Biochemist: Our target is the bacterial molybdopterin-guanine dinucleotide biosynthesis protein A, or possibly one domain of it. Its sequence is: MDRDVVDVTRTGEYRLRLKFQDGTVGELDFAGFLSFSGVFAPLKDPAEFAKVRVDPELGTVVWPNGADLDPYVLYSRVTGAPLPGQA
The binder is a 92-residue helical minibinder, and this is the starting sequence: QSIRERLRILAEEILKRLGIKDVPESTVDELVDVLEEAFYSFDGIKAFLKVLKENGNKEVEDMSEDEFLLMFGRKGRKELEKIIEEKKKYLQ

The two are predicted to dock like this:
């Protein structure tokens, strides 16, 4: 089953509330999690991090510079569910 | 374009996107090998990280599997899945 993100709200400096297509809602704090290297480096600036939006074609969050986050991993971190192929 | 050539392009794009530098050609070959053997969505991507850590790439030294999988991204995984599905068709 796909784990598409259908909505995102910034709830803190590096904190996002995510809604998935199955109705699941959860919040994650990325401050101590993401390495902020490569295409993620500009996101250390909270103003750039705040530009996050859902890309419906990808089914996940993206930033203007093309960075995206894998929605299965996001779902797994929100719910504790195992990644596909490990259940 | 051969399957291995496409996987090399993907591997190099991932390295560039994540800012991983100074990867020897032989290590890129290993990265291609682990992606080609990835019949599971995430196992090959985890092996990709392991190869980079064993090569001593500082950019990933303290990176967890979850962090790497997350930043590999939906784009990276979609392209990998596309290439692997085309490989399956070739073998039929």
How does it sit?

Structural biologist: Four of its helices line the interface. In helix 1, R17 pairs with the target's D68 and L18 rests on the target's F40. In helix 3, F42 lies among the target's D70, Y72, L83 and P84. In helix 4, L70 fills a greasy pocket made by the target's F30, F33, L69, V73 and L74, flanked by D66, E67 and M71. In helix 5, R74 and K75 reach the target's L58 and D68, while R77 pairs with the target's D70. Bear in mind that all of this, the poses as well as every effect on binding I mention, comes out of a structure prediction model and not a laboratory test.

Biochemist: Then the first mutant, F42R/L69K/R77N. Good or bad for binding?

Structural biologist: Bad, by a large predicted margin. F42 loses its place among the target's D70, Y72, L83 and P84, and R42 touches only the target's Q86. K69 gains a salt bridge with the target's D70, but N77 keeps just a hydrogen bond there in place of the old salt bridge. Probably a charged side chain can't replace the aromatic ring, though three changes came together. The parent sequence stays.

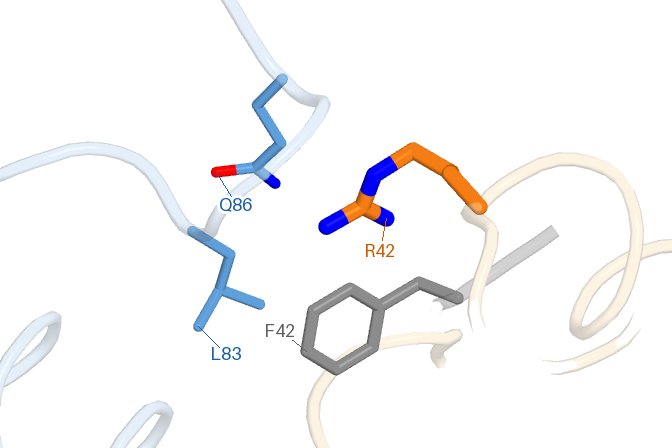
F42R, with the old side chain in gray, the new one in orange and the target's L83 and Q86 in blue. Each close-up shows one of several predicted models, with close polar atoms joined by dashes; the text counts only contacts that most of the models share.

Biochemist: Next is L18V/K78E, in helices 1 and 5. Is binding impaired?

Structural biologist: Yes, severely, according to the model. L18 covers the target's F40, and the shorter V18 only grazes the target's S37 and G38. K78 sat lightly near the target's E57 and L58, and E78 has no steady contact. Lost greasy bulk is a likely factor, and so is an acid placed near E57, but the pair can't be separated. The parent sequence is unchanged.

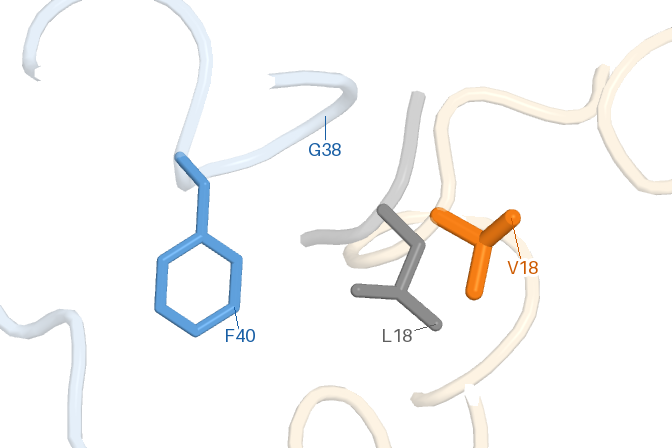
L18V beside the target's G38 and F40.

Biochemist: Could I trouble you to assess whether F42N/D66N makes a better or a worse binder?

Structural biologist: A much worse one, as predicted. N42 swaps F42's broad packing for a single hydrogen bond to the backbone of the target's P84. D66 had a salt bridge with the target's R77 and packed on the target's F33; N66 has neither. Small, uncharged N plausibly falls short at both positions, with the blame unassigned. We keep the parent sequence.

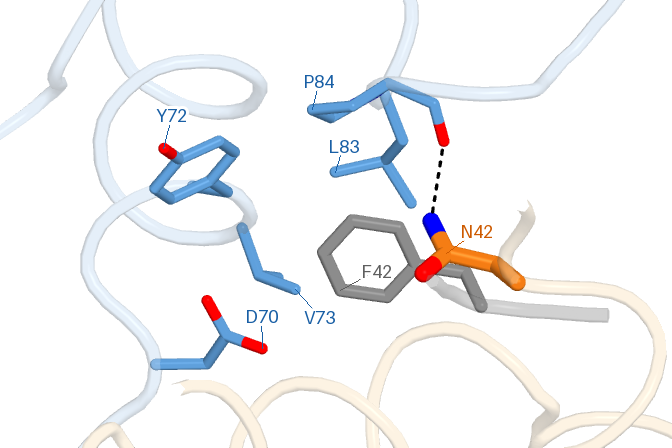
F42N among the target's D70, Y72, V73, L83 and P84.

Biochemist: Tell me whether K75P/R77N, both in helix 5, leaves the binder better or worse than the parent sequence.

Structural biologist: Far worse in the prediction. K75 packs on the target's L58 and D68 and hydrogen-bonds to the backbone of its G66, and P75 gives all that up. N77 loses R77's salt bridge with the target's D70. Proline also tends to disrupt helices, which may add to the damage. The parent sequence carries on.

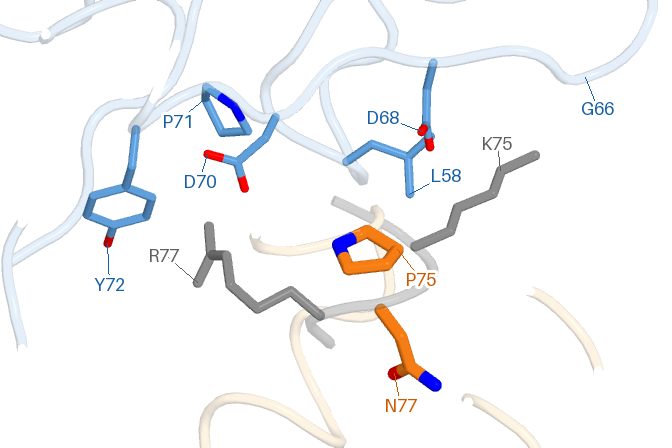
K75P and R77N near the target's L58, G66, D68, D70, P71 and Y72.

Biochemist: G19P/L70M puts a proline in the loop after helix 1 and swaps one greasy side chain for another in helix 4. Good or bad for binding?

Structural biologist: Bad, and the predicted drop is large. P19 actually gains contact with the target's S37 and G38. M70 still packs on the target's F33, L69, V73 and L74, but loses F30 and the backbone hydrogen bond with D70. M's more flexible side chain may suit the pocket less well, yet the contacts alone don't account for so big a fall. The parent sequence remains.

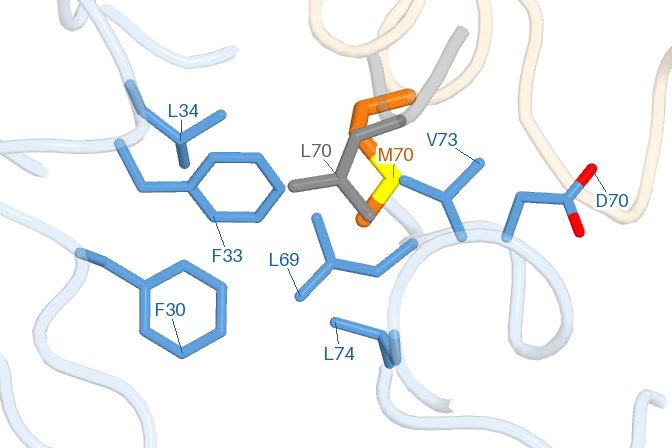
L70M in the pocket lined by the target's F30, F33, L34, L69, D70, V73 and L74.

Biochemist: Is binding impaired by R17K/R74Y?

Structural biologist: Yes, plainly, though the predicted loss is less extreme. Y74 packs on the target's L58, T60, D70, P71 and Y72, more neighbors than R74 had. But the whole pose shifts, K17 loses R17's contacts with the target's V39 and D68, and F42 loses the target's Y72 and L83. Perhaps the bulky ring pushes the binder out of place; with two changes, that is only a guess. The parent sequence holds.

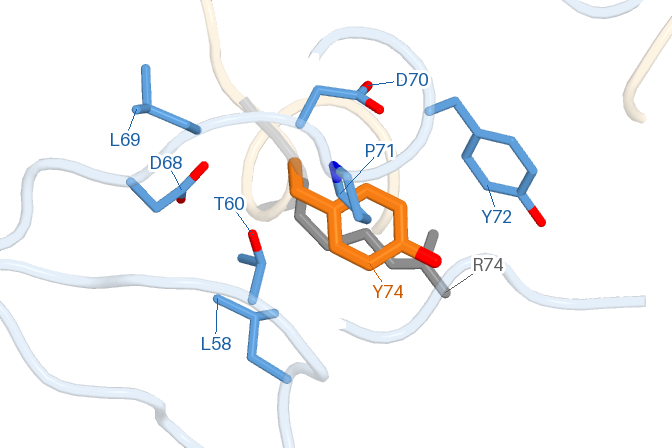
R74Y near the target's L58, T60, D68, L69, D70, P71 and Y72.

Biochemist: Could I trouble you to assess whether K46M/S64A gives a better or a worse binder?

Structural biologist: Neither; it is expected to stay comparable. K46 in helix 3 only brushes the target's Q86, and M46 has no steady contact. S64, in a loop, touches nothing on the target before or after. Such peripheral side chains probably have little to lose. With no gain, the parent sequence is kept.

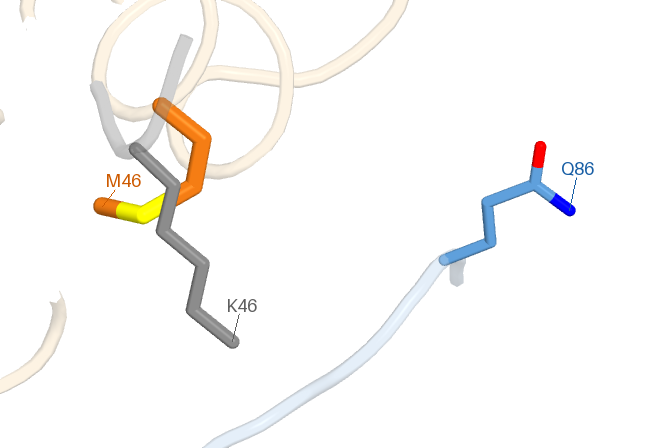
K46M near the target's Q86.

Biochemist: Now S64A/D66Q/R77E. Tell me whether it binds better or worse than the parent sequence.

Structural biologist: Much worse, the model says. E77 places a negative charge near the target's D70, where R77 made a salt bridge, so repulsion is likely. Q66 is uncharged and loses D66's salt bridge with the target's R77. S64A again touches nothing. The two charge changes can't be weighed separately, and the parent sequence stays.

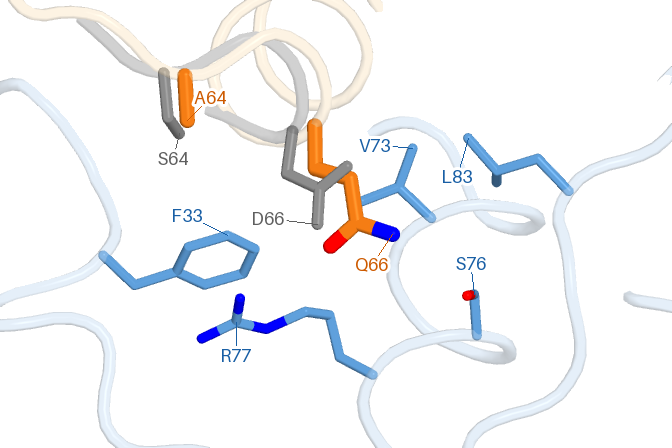
D66Q and S64A, with the target's F33, V73, S76, R77 and L83.

Biochemist: E67P/G73D changes helix 4 and the loop after it. Good or bad for binding?

Structural biologist: Bad, very much so: the model can't settle on a bound arrangement at all. In the parent sequence, E67 packs on the target's F33, L34 and S35 and hydrogen-bonds to S35. A proline there may break the helix, and D73 would add a negative charge near the target's D68 and D70. Either could be responsible. The parent sequence is retained.

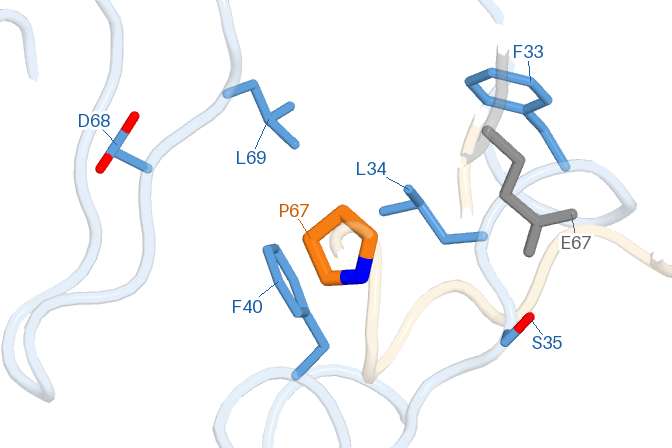
E67P laid onto the earlier pose, near the target's F33, L34, S35, F40, D68 and L69.

Biochemist: Is binding impaired by F42K/K75Y?

Structural biologist: Yes, heavily, in the prediction. K42 finds no steady contact where F42 had four target neighbors. Y75 keeps its backbone hydrogen bond to the target's D68, but loses K75's packing and its side chain's bond to the backbone of G66. A flexible charged chain likely makes a poor stand-in for F42, though K75Y may contribute. The parent sequence goes forward.

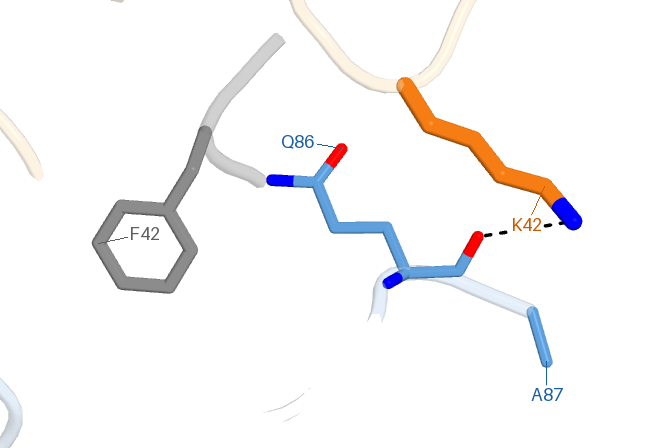
F42K, with the target's Q86 and A87.

Biochemist: Perhaps a larger aromatic, then: F42W/S64D. Could I trouble you to say whether that's a better or a worse binder?

Structural biologist: A far worse one, by prediction. W42 packs on the target's L83 and Q86 but leaves D70, Y72 and P84. D64 has no steady contact, so F42W is the likelier cause, and the bigger ring probably doesn't fit F42's space. The parent sequence is untouched.

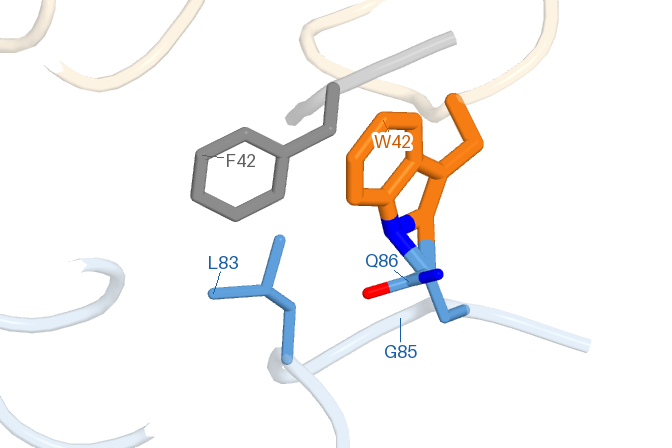
F42W near the target's L83, G85 and Q86.

Biochemist: Tell me whether R17E/K78P leaves binding better or worse.

Structural biologist: Far worse; the model finds no dependable placement on the target. R17's positive charge pairs with the target's D68, and E17 would bring a negative charge there instead. P78 may also disturb helix 5, so the cause stays open. We remain with the parent sequence.

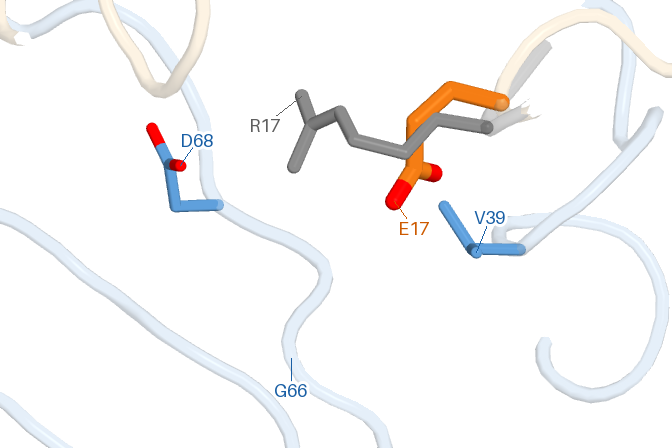
R17E laid onto the earlier pose, near the target's V39, G66 and D68.

Biochemist: L70M returns, this time with S64V. Good or bad for binding?

Structural biologist: Bad again, with a large predicted loss and no trustworthy pose. S64 had no target contact to lose. Both mutants carrying L70M do badly, which hints that this pocket prefers L's shape, but each had a partner change. The parent sequence is still the original.

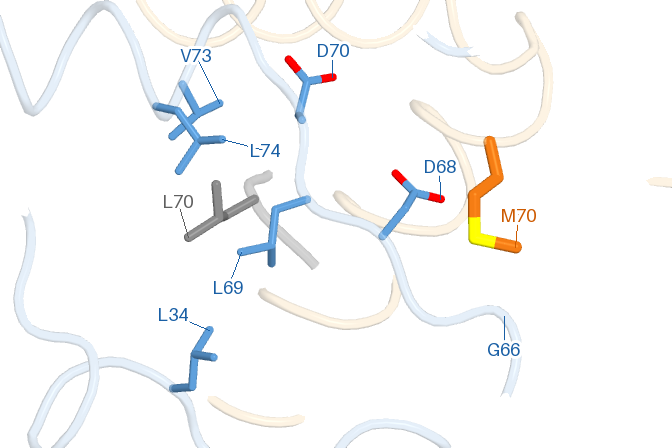
L70M laid onto the earlier pose, near the target's L34, G66, D68, L69, D70, V73 and L74.

Biochemist: Is binding impaired by R17K/K46R/L91Q?

Structural biologist: Not at all; it's predicted to be enhanced. K17 keeps its packing and backbone hydrogen bond at the target's V39, though the salt bridge with D68 isn't seen in this model. R46 lightly touches the target's L83, P84, G85 and Q86, where K46 reached only Q86. Q91 touches nothing. R's longer reach may help, but no single change can be credited. All three are carried forward into a new parent sequence.

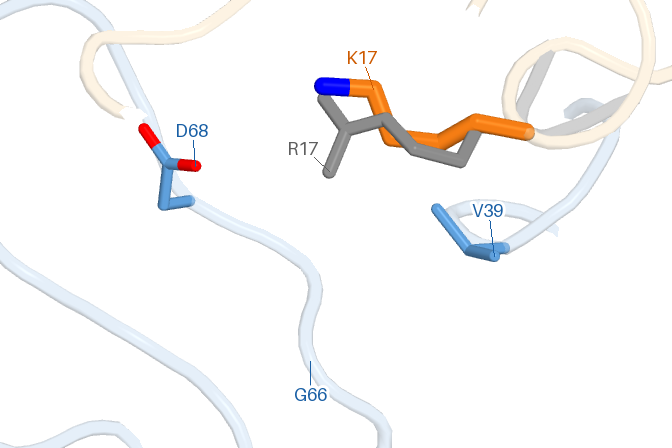
R17K near the target's V39, G66 and D68.

Biochemist: On that new parent sequence, Y40N/R74G. Could I trouble you for better or worse?

Structural biologist: Better, as modelled. That's surprising, because R74 had a salt bridge with the target's D4 and packed on its L58 and P71. G74 keeps only the backbone hydrogen bond to the target's D68. Meanwhile K78 gains hydrogen bonds to the backbone of the target's E57 and L58, and K75 has a backbone bond to D68. Perhaps losing the bulk lets helix 5 settle closer, but Y40N, which has no target contact, came along too. Both changes join the parent sequence.

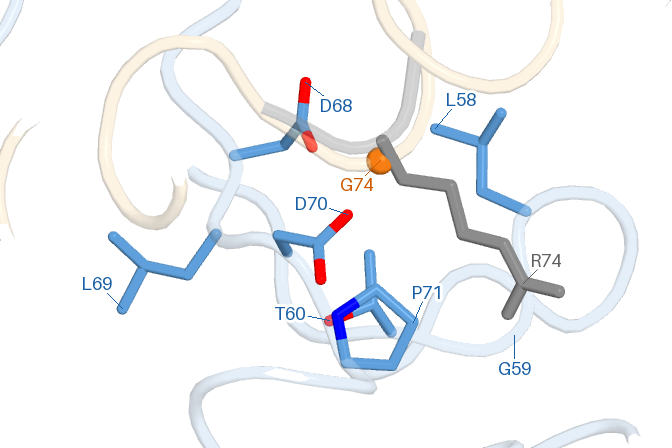
R74G near the target's L58, G59, T60, D68, L69, D70 and P71.

Biochemist: Tell me whether F48M/G76H/K82R binds better or worse than this parent sequence.

Structural biologist: Neither; predicted binding looks about equal. None of the three positions has a steady target contact, before or after, which probably explains the small effect. They aren't adopted.

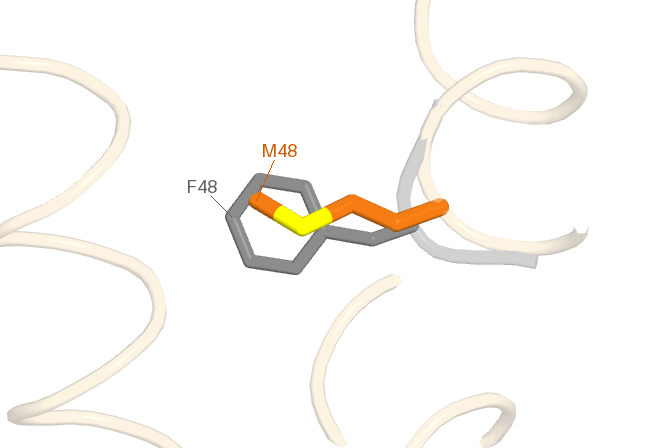
F48M, with no target residue close enough to be drawn.

Biochemist: L18N/F42I/R46P touches helices 1 and 3. Good or bad for binding?

Structural biologist: Bad, with a large predicted loss. Polar N18 leaves the target's F40. I42 has no steady contact, while F42 packed on the target's Y72 and P84. P46 drops R46's hydrogen bond to the backbone of P84. I42 is greasy but has no ring, so greasiness alone may not be enough there, though the three losses are mixed. The parent sequence stands.

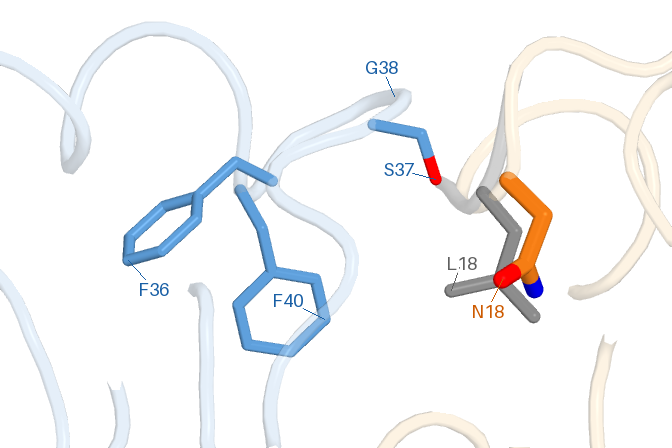
L18N near the target's F36, S37, G38 and F40.

Biochemist: Last one: K17L/L70R. Is binding impaired?

Structural biologist: Yes, drastically, by the model's account, and the pose shifts. L17 can't form K17's salt bridge with the target's D68. R70 puts a positive charge into the greasy pocket, close to the target's own R77, so repulsion is a reasonable suspicion. The changes aren't separated, and the parent sequence is kept.

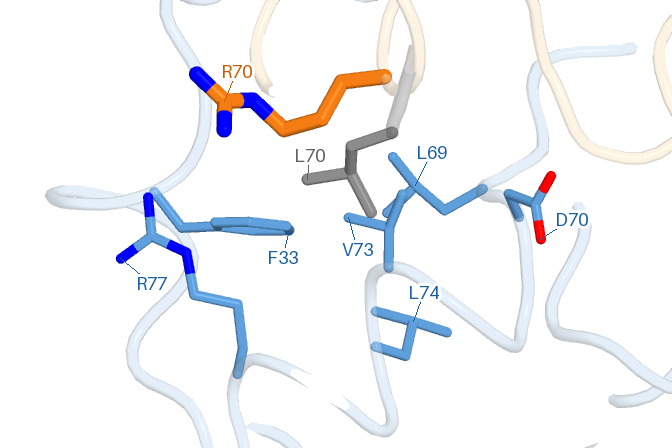
L70R near the target's F33, L69, D70, V73, L74 and R77.

Biochemist: So where does that leave us?

Structural biologist: The best design is the starting one plus R17K, K46R, L91Q, Y40N and R74G, and it is predicted to bind far better than the start: QSIRERLRILAEEILKKLGIKDVPESTVDELVDVLEEAFNSFDGIRAFLKVLKENGNKEVEDMSEDEFLLMFGGKGRKELEKIIEEKKKYQQ

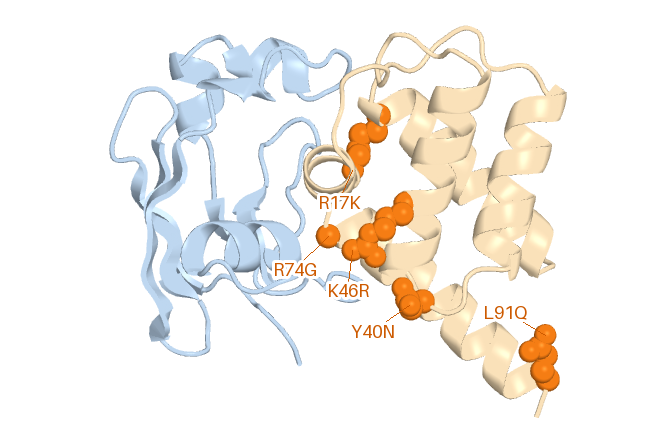
The whole final complex, with the target in pale blue, the binder in pale orange and the side chains that differ from the start as orange spheres.

Biochemist: And what does this target want from a binder?

Structural biologist: The predictions favor F at 42, against the target's Y72 and P84: R, N, K, W and I all came with large losses, always alongside other changes. They favor L at 70, in the pocket around the target's F33, L69, V73 and L74, where M and R did badly. They also favor L at 18, against F40, over V or N.

Charge should complement the target. A positive residue at 17 faces D68, with K at least tolerated, and R77 faces D70; mutants with an acid at either position fared very badly. D66 looks worth keeping, since N and Q both came with losses. In helix 5, K75 seems useful, and G at 74 appears acceptable where Y wasn't, though neither was tested alone.

I'd avoid proline within the contacting helices, since every mutant with one did badly. Positions away from the target, such as 48, 76 and 82, seem forgiving. Most changes came in groups, so these are leanings, and whether any of these designs really binds is still unknown.